# A helical minibinder against an AprI/Inh family metalloprotease inhibitor

A glycine that follows two prolines near the start of a helix is the most distinctive residue of this site on an AprI/Inh family metalloprotease inhibitor from Hyphomicrobiales. Having no side chain, it leaves its backbone open to a partner.

Target sequence: MKRLSEFARVRAPRKAWLAIAILAASPALALDAKSEQSATGVWRLSQGAGRECTIQLRSEARGQGRAIGIPPGCRHAMPGVAKVAGWKLQGPDRIELLDKGGASVLAFASDNGELTAKGARGEYYALVAANEPRKPQRAPQAQHAARGPSVPAGEIPGRYSILRETNKDTGCMLTLHPGGKAQLAPACRDNGIVVFDPVGWSFSGGRLILRARKGHHANFEYTEDQSWQKDAKEGGKKLGFRKM

Starting binder, 75 residues: QNFNMDNIYPRYLFLKRLFEKLQASGIGSSDEIVQEILDELKEDFDVDWVKTWEELYEFLKGEIEFNELVLESQF

All structures and binding outcomes here are computational predictions, not experimental measurements.

The starting binder engages mainly through its third helix. Its E63 meets the glycine, target G73, while its F66 and V70 rest on the target's strands. Its Y9 and L71 share target V195, and its terminal F75 sits in a largely hydrophobic pocket. In each round, a script makes changes to the baseline, the best design so far.

## Round 1: D46->Q, E63->Y, V70->T

These changes together are strongly disfavored by the calculation, and no reliable complex emerges. In the baseline, E63 rests on target P72 and hydrogen-bonds to the G73 backbone, V70 contacts target V42 and Q56, and D46 only grazes target A77. Tyrosine trades charge for bulk and threonine adds polarity to a greasy contact, but their effects cannot be separated.

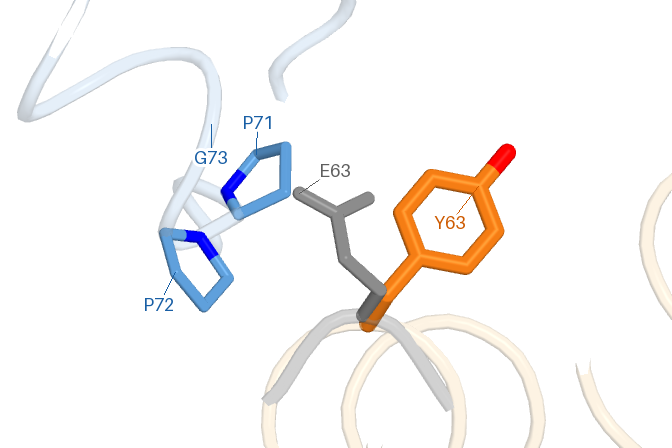
E63->Y overlaid on the baseline pose near target P71, P72 and G73, with the old side chain gray, the new one orange and target residues blue. Dashes in these pictures mark polar contacts in a single prediction; the description keeps to bonds found in a majority of the models.

## Round 2: Y9->M, E63->Q, L71->M

This combination is expected to reduce affinity sharply, with no dependable binding mode. Flexible methionines replace Y9, which lies against target N191 and V195, and L71, which also covers V195. Glutamine removes the charge facing target G73. Any of these could be responsible.

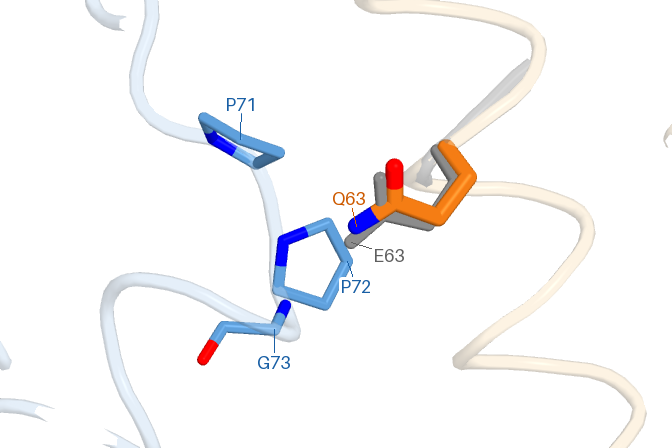
E63->Q superimposed on the baseline pose beside target P71, P72 and G73.

## Round 3: L71->I

The calculation strongly disfavors this single change. Leucine sits against target V195, whereas the isoleucine variant cannot be placed with confidence. Both are equally large and hydrophobic, so shape is the likely issue: isoleucine branches nearer the backbone and may fit this helical position poorly.

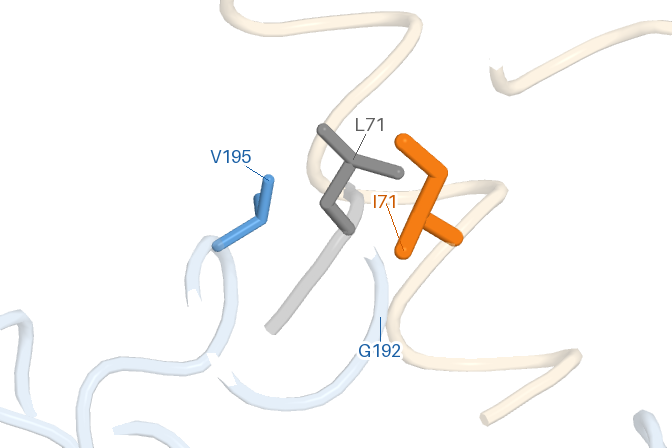
L71->I beside target G192 and V195.

## Round 4: Y9->F

A large drop in affinity is expected, and the binder's placement becomes uncertain. Y9, in the first helix, leans on target N191 and V195, and phenylalanine keeps its ring. The hydroxyl therefore seems to matter, although no hydrogen bond to the target explains why.

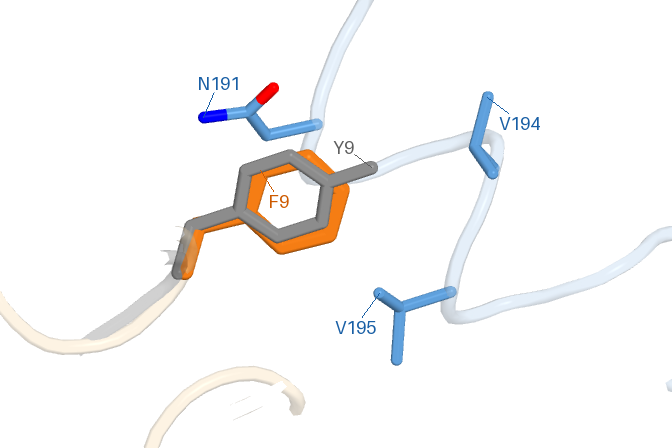
Y9->F overlaid on the baseline pose near target N191, V194 and V195.

## Round 5: D46->N, E72->Y, S73->T

The trio is heavily disfavored by the calculation and yields no credible complex. Baseline E72 touches target V195 and hydrogen-bonds to H216, while S73 hydrogen-bonds to target Q56. Larger side chains might disturb either bond, but the simultaneous change at peripheral D46 further clouds the cause.

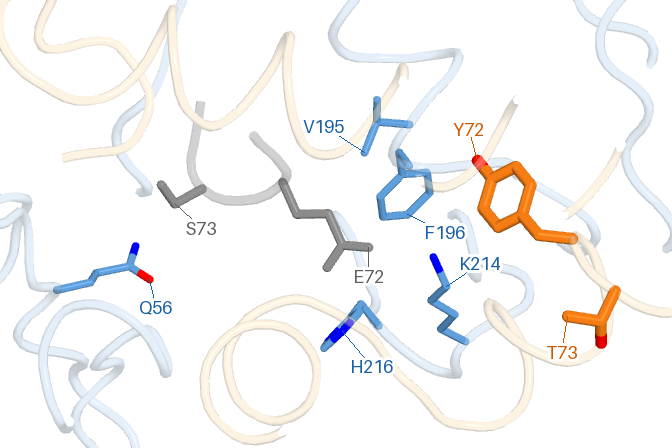
E72->Y and S73->T on the baseline pose, with target Q56, V195, F196, K214 and H216.

## Round 6: F3->L

Expected affinity is essentially unchanged, and the baseline stays. In the binder's opening loop, phenylalanine spans target V42 and T54, while leucine reaches only T54. The binder also loses M5's contact with V42 and E72's bond to target H216, which suggests that these interactions are dispensable.

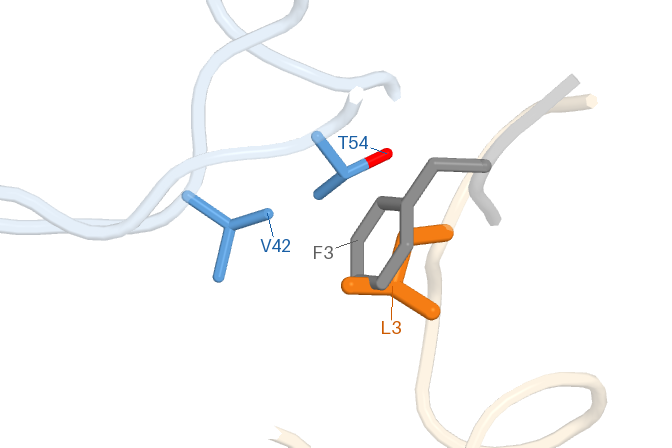
F3->L near target V42 and T54, with the old binder laid onto the new pose.

## Round 7: Q74->P

Proline is strongly disfavored by the calculation, leaving no trustworthy pose. Q74 only brushes target G236 and K237, so little direct contact is at stake. More probably, proline's rigid ring and missing amide hydrogen distort the end of the helix and misdirect the binder's F75.

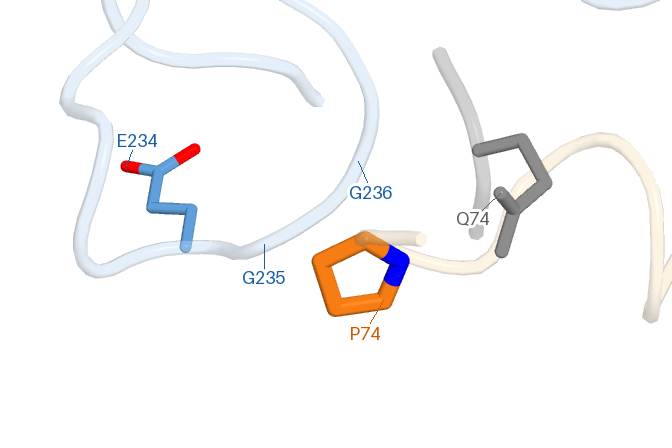
Q74->P on the baseline pose beside target E234, G235 and G236.

## Round 8: G62->K, E63->M, F75->Y

Affinity is expected to fall steeply, and no convincing complex forms. Lysine adds bulk where G62 skims target P72, and methionine cannot reproduce E63's hydrogen bond to target G73. Tyrosine brings a hydroxyl to the pocket lined by target I193, F196, F220 and L239. Each is a plausible liability.

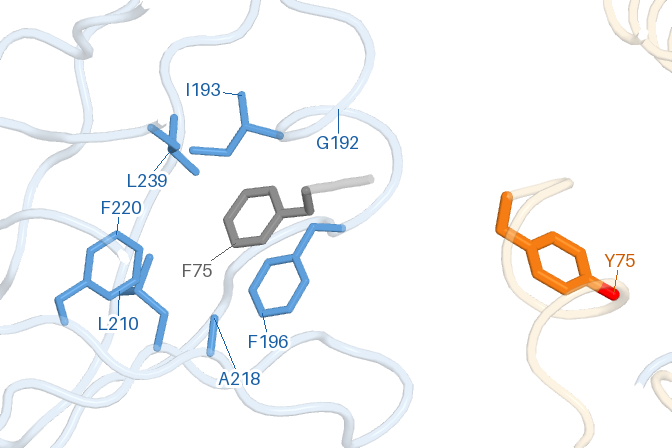
F75->Y overlaid on the baseline pose among target I193, F196, A218, F220 and L239.

## Round 9: F66->W

The calculation disfavors tryptophan by a wide margin and finds no reliable placement. F66 nestles among target T54, I55, Q56, G69 and P71. That space is probably well filled already, with no room for a double ring.

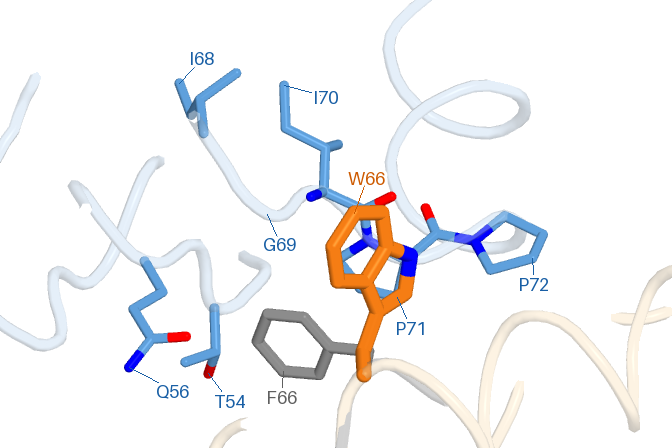
F66->W on the baseline pose, surrounded by target T54, Q56, G69, I70 and P71.

## Round 10: F75->L

This change is expected to enhance affinity and enters the baseline. Leucine keeps phenylalanine's contacts with target I193, F196 and L239 but gives up those with G192, A218, F220 and K230. The residue's backbone hydrogen bond moves from target K230 to R164. A smaller hydrophobe may let the chain end settle more comfortably, despite touching less of the pocket.

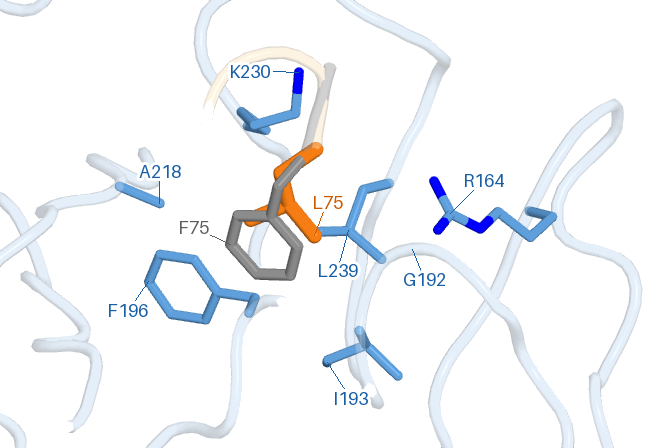
F75->L with target R164, I193, F196, K230 and L239.

## Round 11: D6->E, D46->N, E72->R

The set is strongly disfavored by the calculation, with no well-defined binding mode. Neither D6 nor D46 holds a steady target contact, and E72 now only skirts target V195, K214 and H216. Arginine could be repelled by K214, though the other changes might act through the binder's own fold.

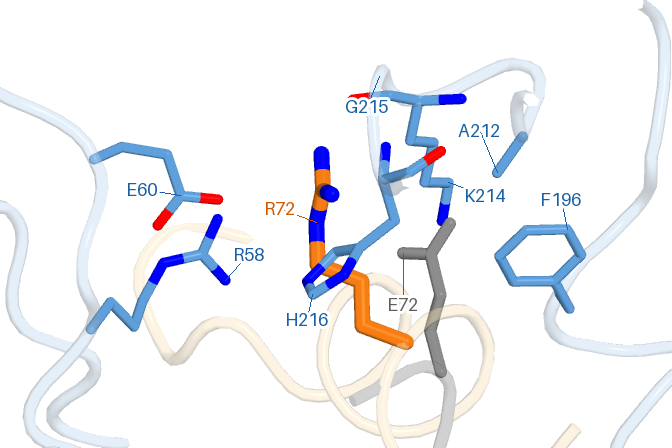
E72->R on the baseline pose near target F196, K214 and H216.

## Round 12: E72->I

On its own, this change is expected to reduce affinity and is dropped. Isoleucine settles against target F196 and H216, where glutamate made little contact, and binder E68 gains packing with target K214. However, the binder shifts and its V70 leaves target Q56. That displacement may outweigh a locally reasonable hydrophobic fit.

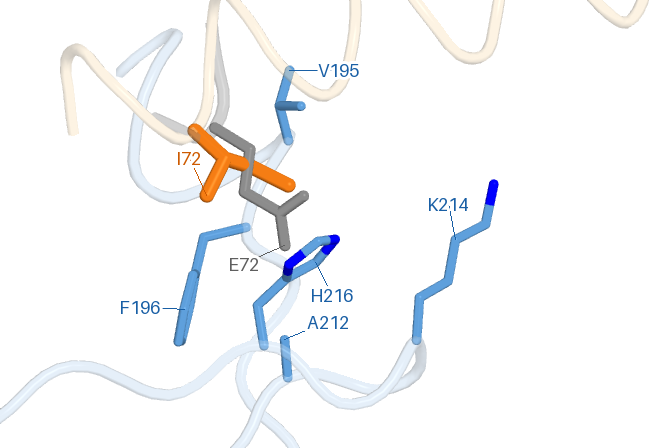
E72->I beside target V195, F196, K214 and H216.

## Round 13: S73->K

Lysine is disfavored by the calculation. It forms a salt bridge with target E60, but serine's hydrogen bond to target Q56 disappears, as does binder V70's contact with Q56. An exposed ion pair on a long side chain apparently does not repay those close interactions.

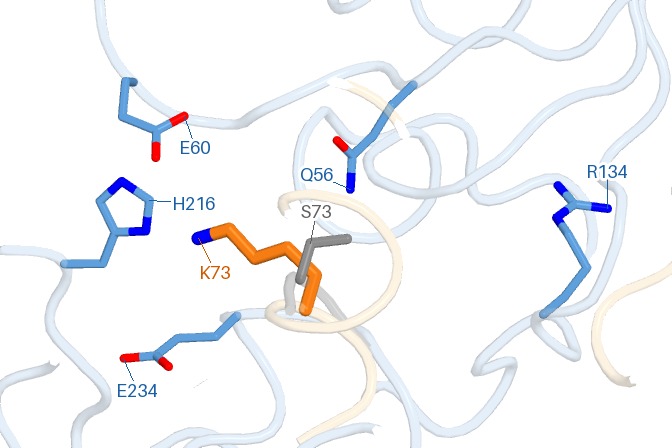
S73->K near target Q56 and E60.

## Round 14: E63->A

A major loss of affinity is expected, and the complex can no longer be modelled reliably. Alanine is too short to cover target P72 as glutamate does and has no group to bond with the G73 backbone. Made alone, this change points to the glutamate side chain as an anchor.

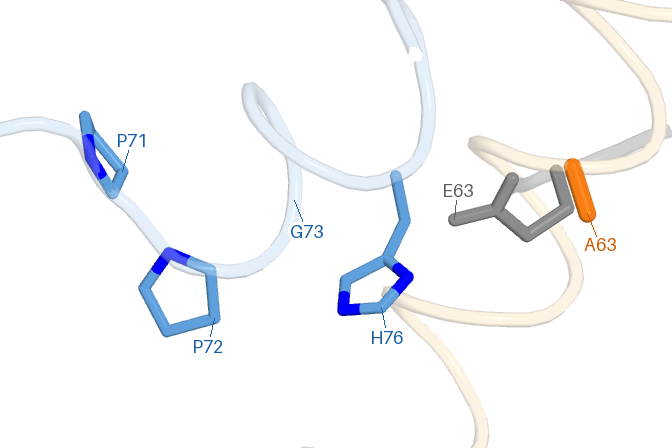
E63->A beside target P71, P72, G73 and H76.

## Round 15: L69->N

The calculation strongly favors asparagine, which joins the baseline. Leucine simply lay against target R58, whereas asparagine keeps that contact and adds a hydrogen bond to it. Binder E63 also gains contact with target P71. A small polar amide probably suits this charged loop residue better than a hydrocarbon does.

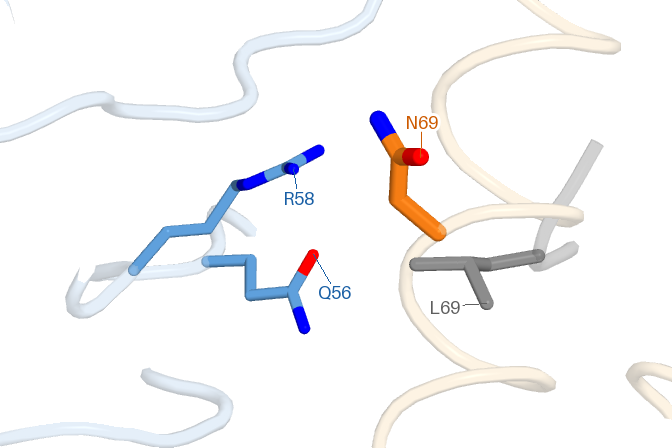
L69->N beside target Q56 and R58.

## Round 16: M5->E, F59->Y, Q74->R

The calculation is about indifferent to these changes, so none is kept. E5 gives up methionine's faint touch on target V42, Y59 rests more firmly on target P72 than phenylalanine did, and R74, unlike the uninvolved glutamine, approaches the similarly charged target K237. The binder shifts, and its E63 loses target P71. Gains and losses may cancel.

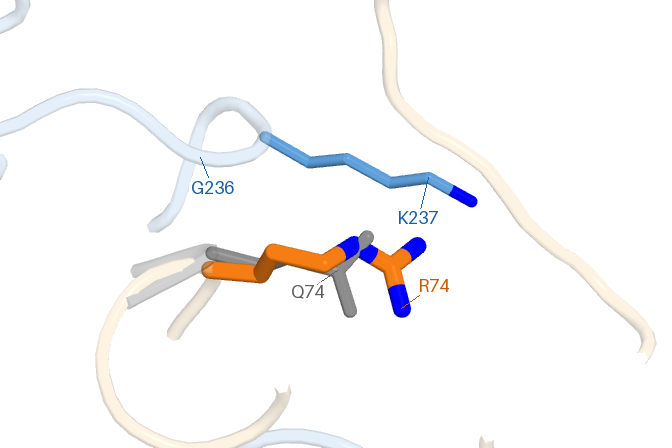
Q74->R near target G236 and K237, with the old binder laid onto the new pose.

## Round 17: N2->V, E72->I, Q74->R

Together these changes are expected to enhance affinity, and all enter the baseline. None of the replaced residues held a steady target contact. Now V2 grazes target R44, I72 covers target V195, F196 and H216, and R74 again nears target K237. Binder L75 adds contacts with target G192 and K230, while N69 loses its hydrogen bond to target R58.

Better hydrophobic packing at the helix end is a plausible cause. Yet E72->I was disfavored alone in round 12, before N69 was present, so context matters and no single change can take the credit.

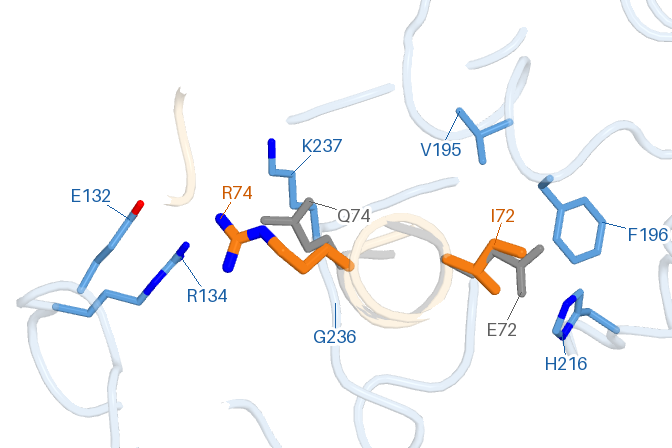
Q74->R and E72->I near target V195, F196, H216 and K237, with the old binder laid onto the new pose.

## Round 18: E63->Q

Glutamine is expected to reduce affinity greatly, gives no secure pose and is not kept. E63 lies across target P71 and P72 and hydrogen-bonds to the G73 backbone. Glutamine has nearly the same shape, which implicates the negative charge. A carboxylate is a stronger acceptor than an amide and suits the exposed backbone NH groups at the start of a helix.

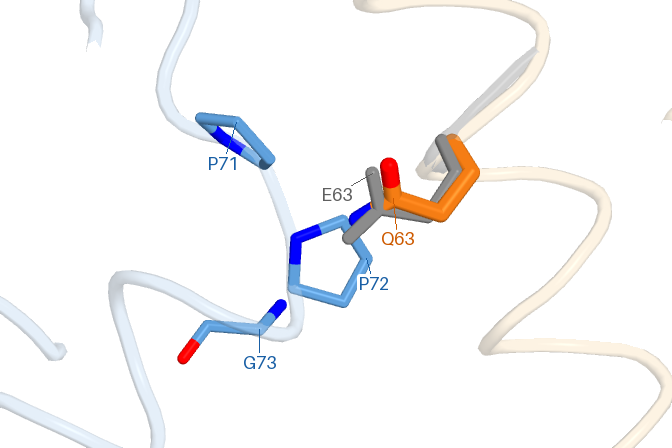
E63->Q overlaid on the baseline pose beside target P71, P72 and G73.

## The resulting design

The best design is that of round 17, carrying N2->V, L69->N, E72->I, Q74->R and F75->L. The calculation favors it strongly over the start and models its interface with confidence.

Final binder: QVFNMDNIYPRYLFLKRLFEKLQASGIGSSDEIVQEILDELKEDFDVDWVKTWEELYEFLKGEIEFNENVLISRL

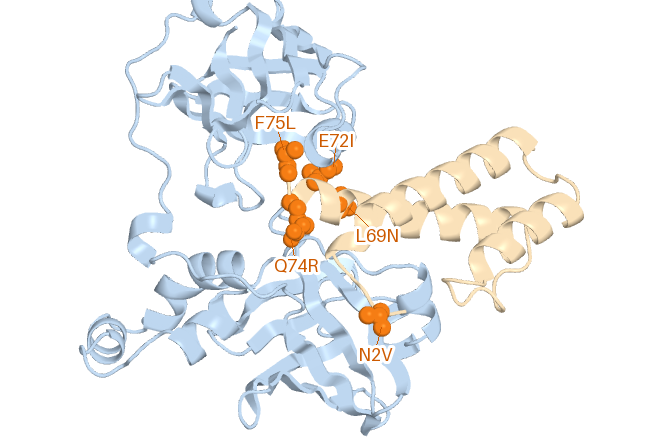
The final complex, with the target pale blue, the binder pale orange and side chains that differ from the start as orange spheres.

## What this target wants from a binder

The predictions favor glutamate at binder position 63, against target P71, P72 and G73, and phenylalanine at 66, beside target T54 and I55. Around target V195, they favor tyrosine at binder position 9 and leucine at 71. Even close substitutes at these four positions are strongly disfavored, whereas position 3 tolerates leucine.

Polar neighbors appear to call for small polar partners: binder N69 beside target R58, and binder S73 at target Q56, which V70 also contacts. Binder E68 retains a salt bridge with target K214, though it was never varied. At the chain end, leucine is preferred to phenylalanine in the pocket of target I193, F196 and L239, while isoleucine at 72 is favored only in combination.

The calculations argue against removing the charge at binder position 63, enlarging the ring at 66, placing lysine at 73 or putting proline at 74. They also show that an added contact is no guarantee of a predicted gain when it costs the binder an existing one.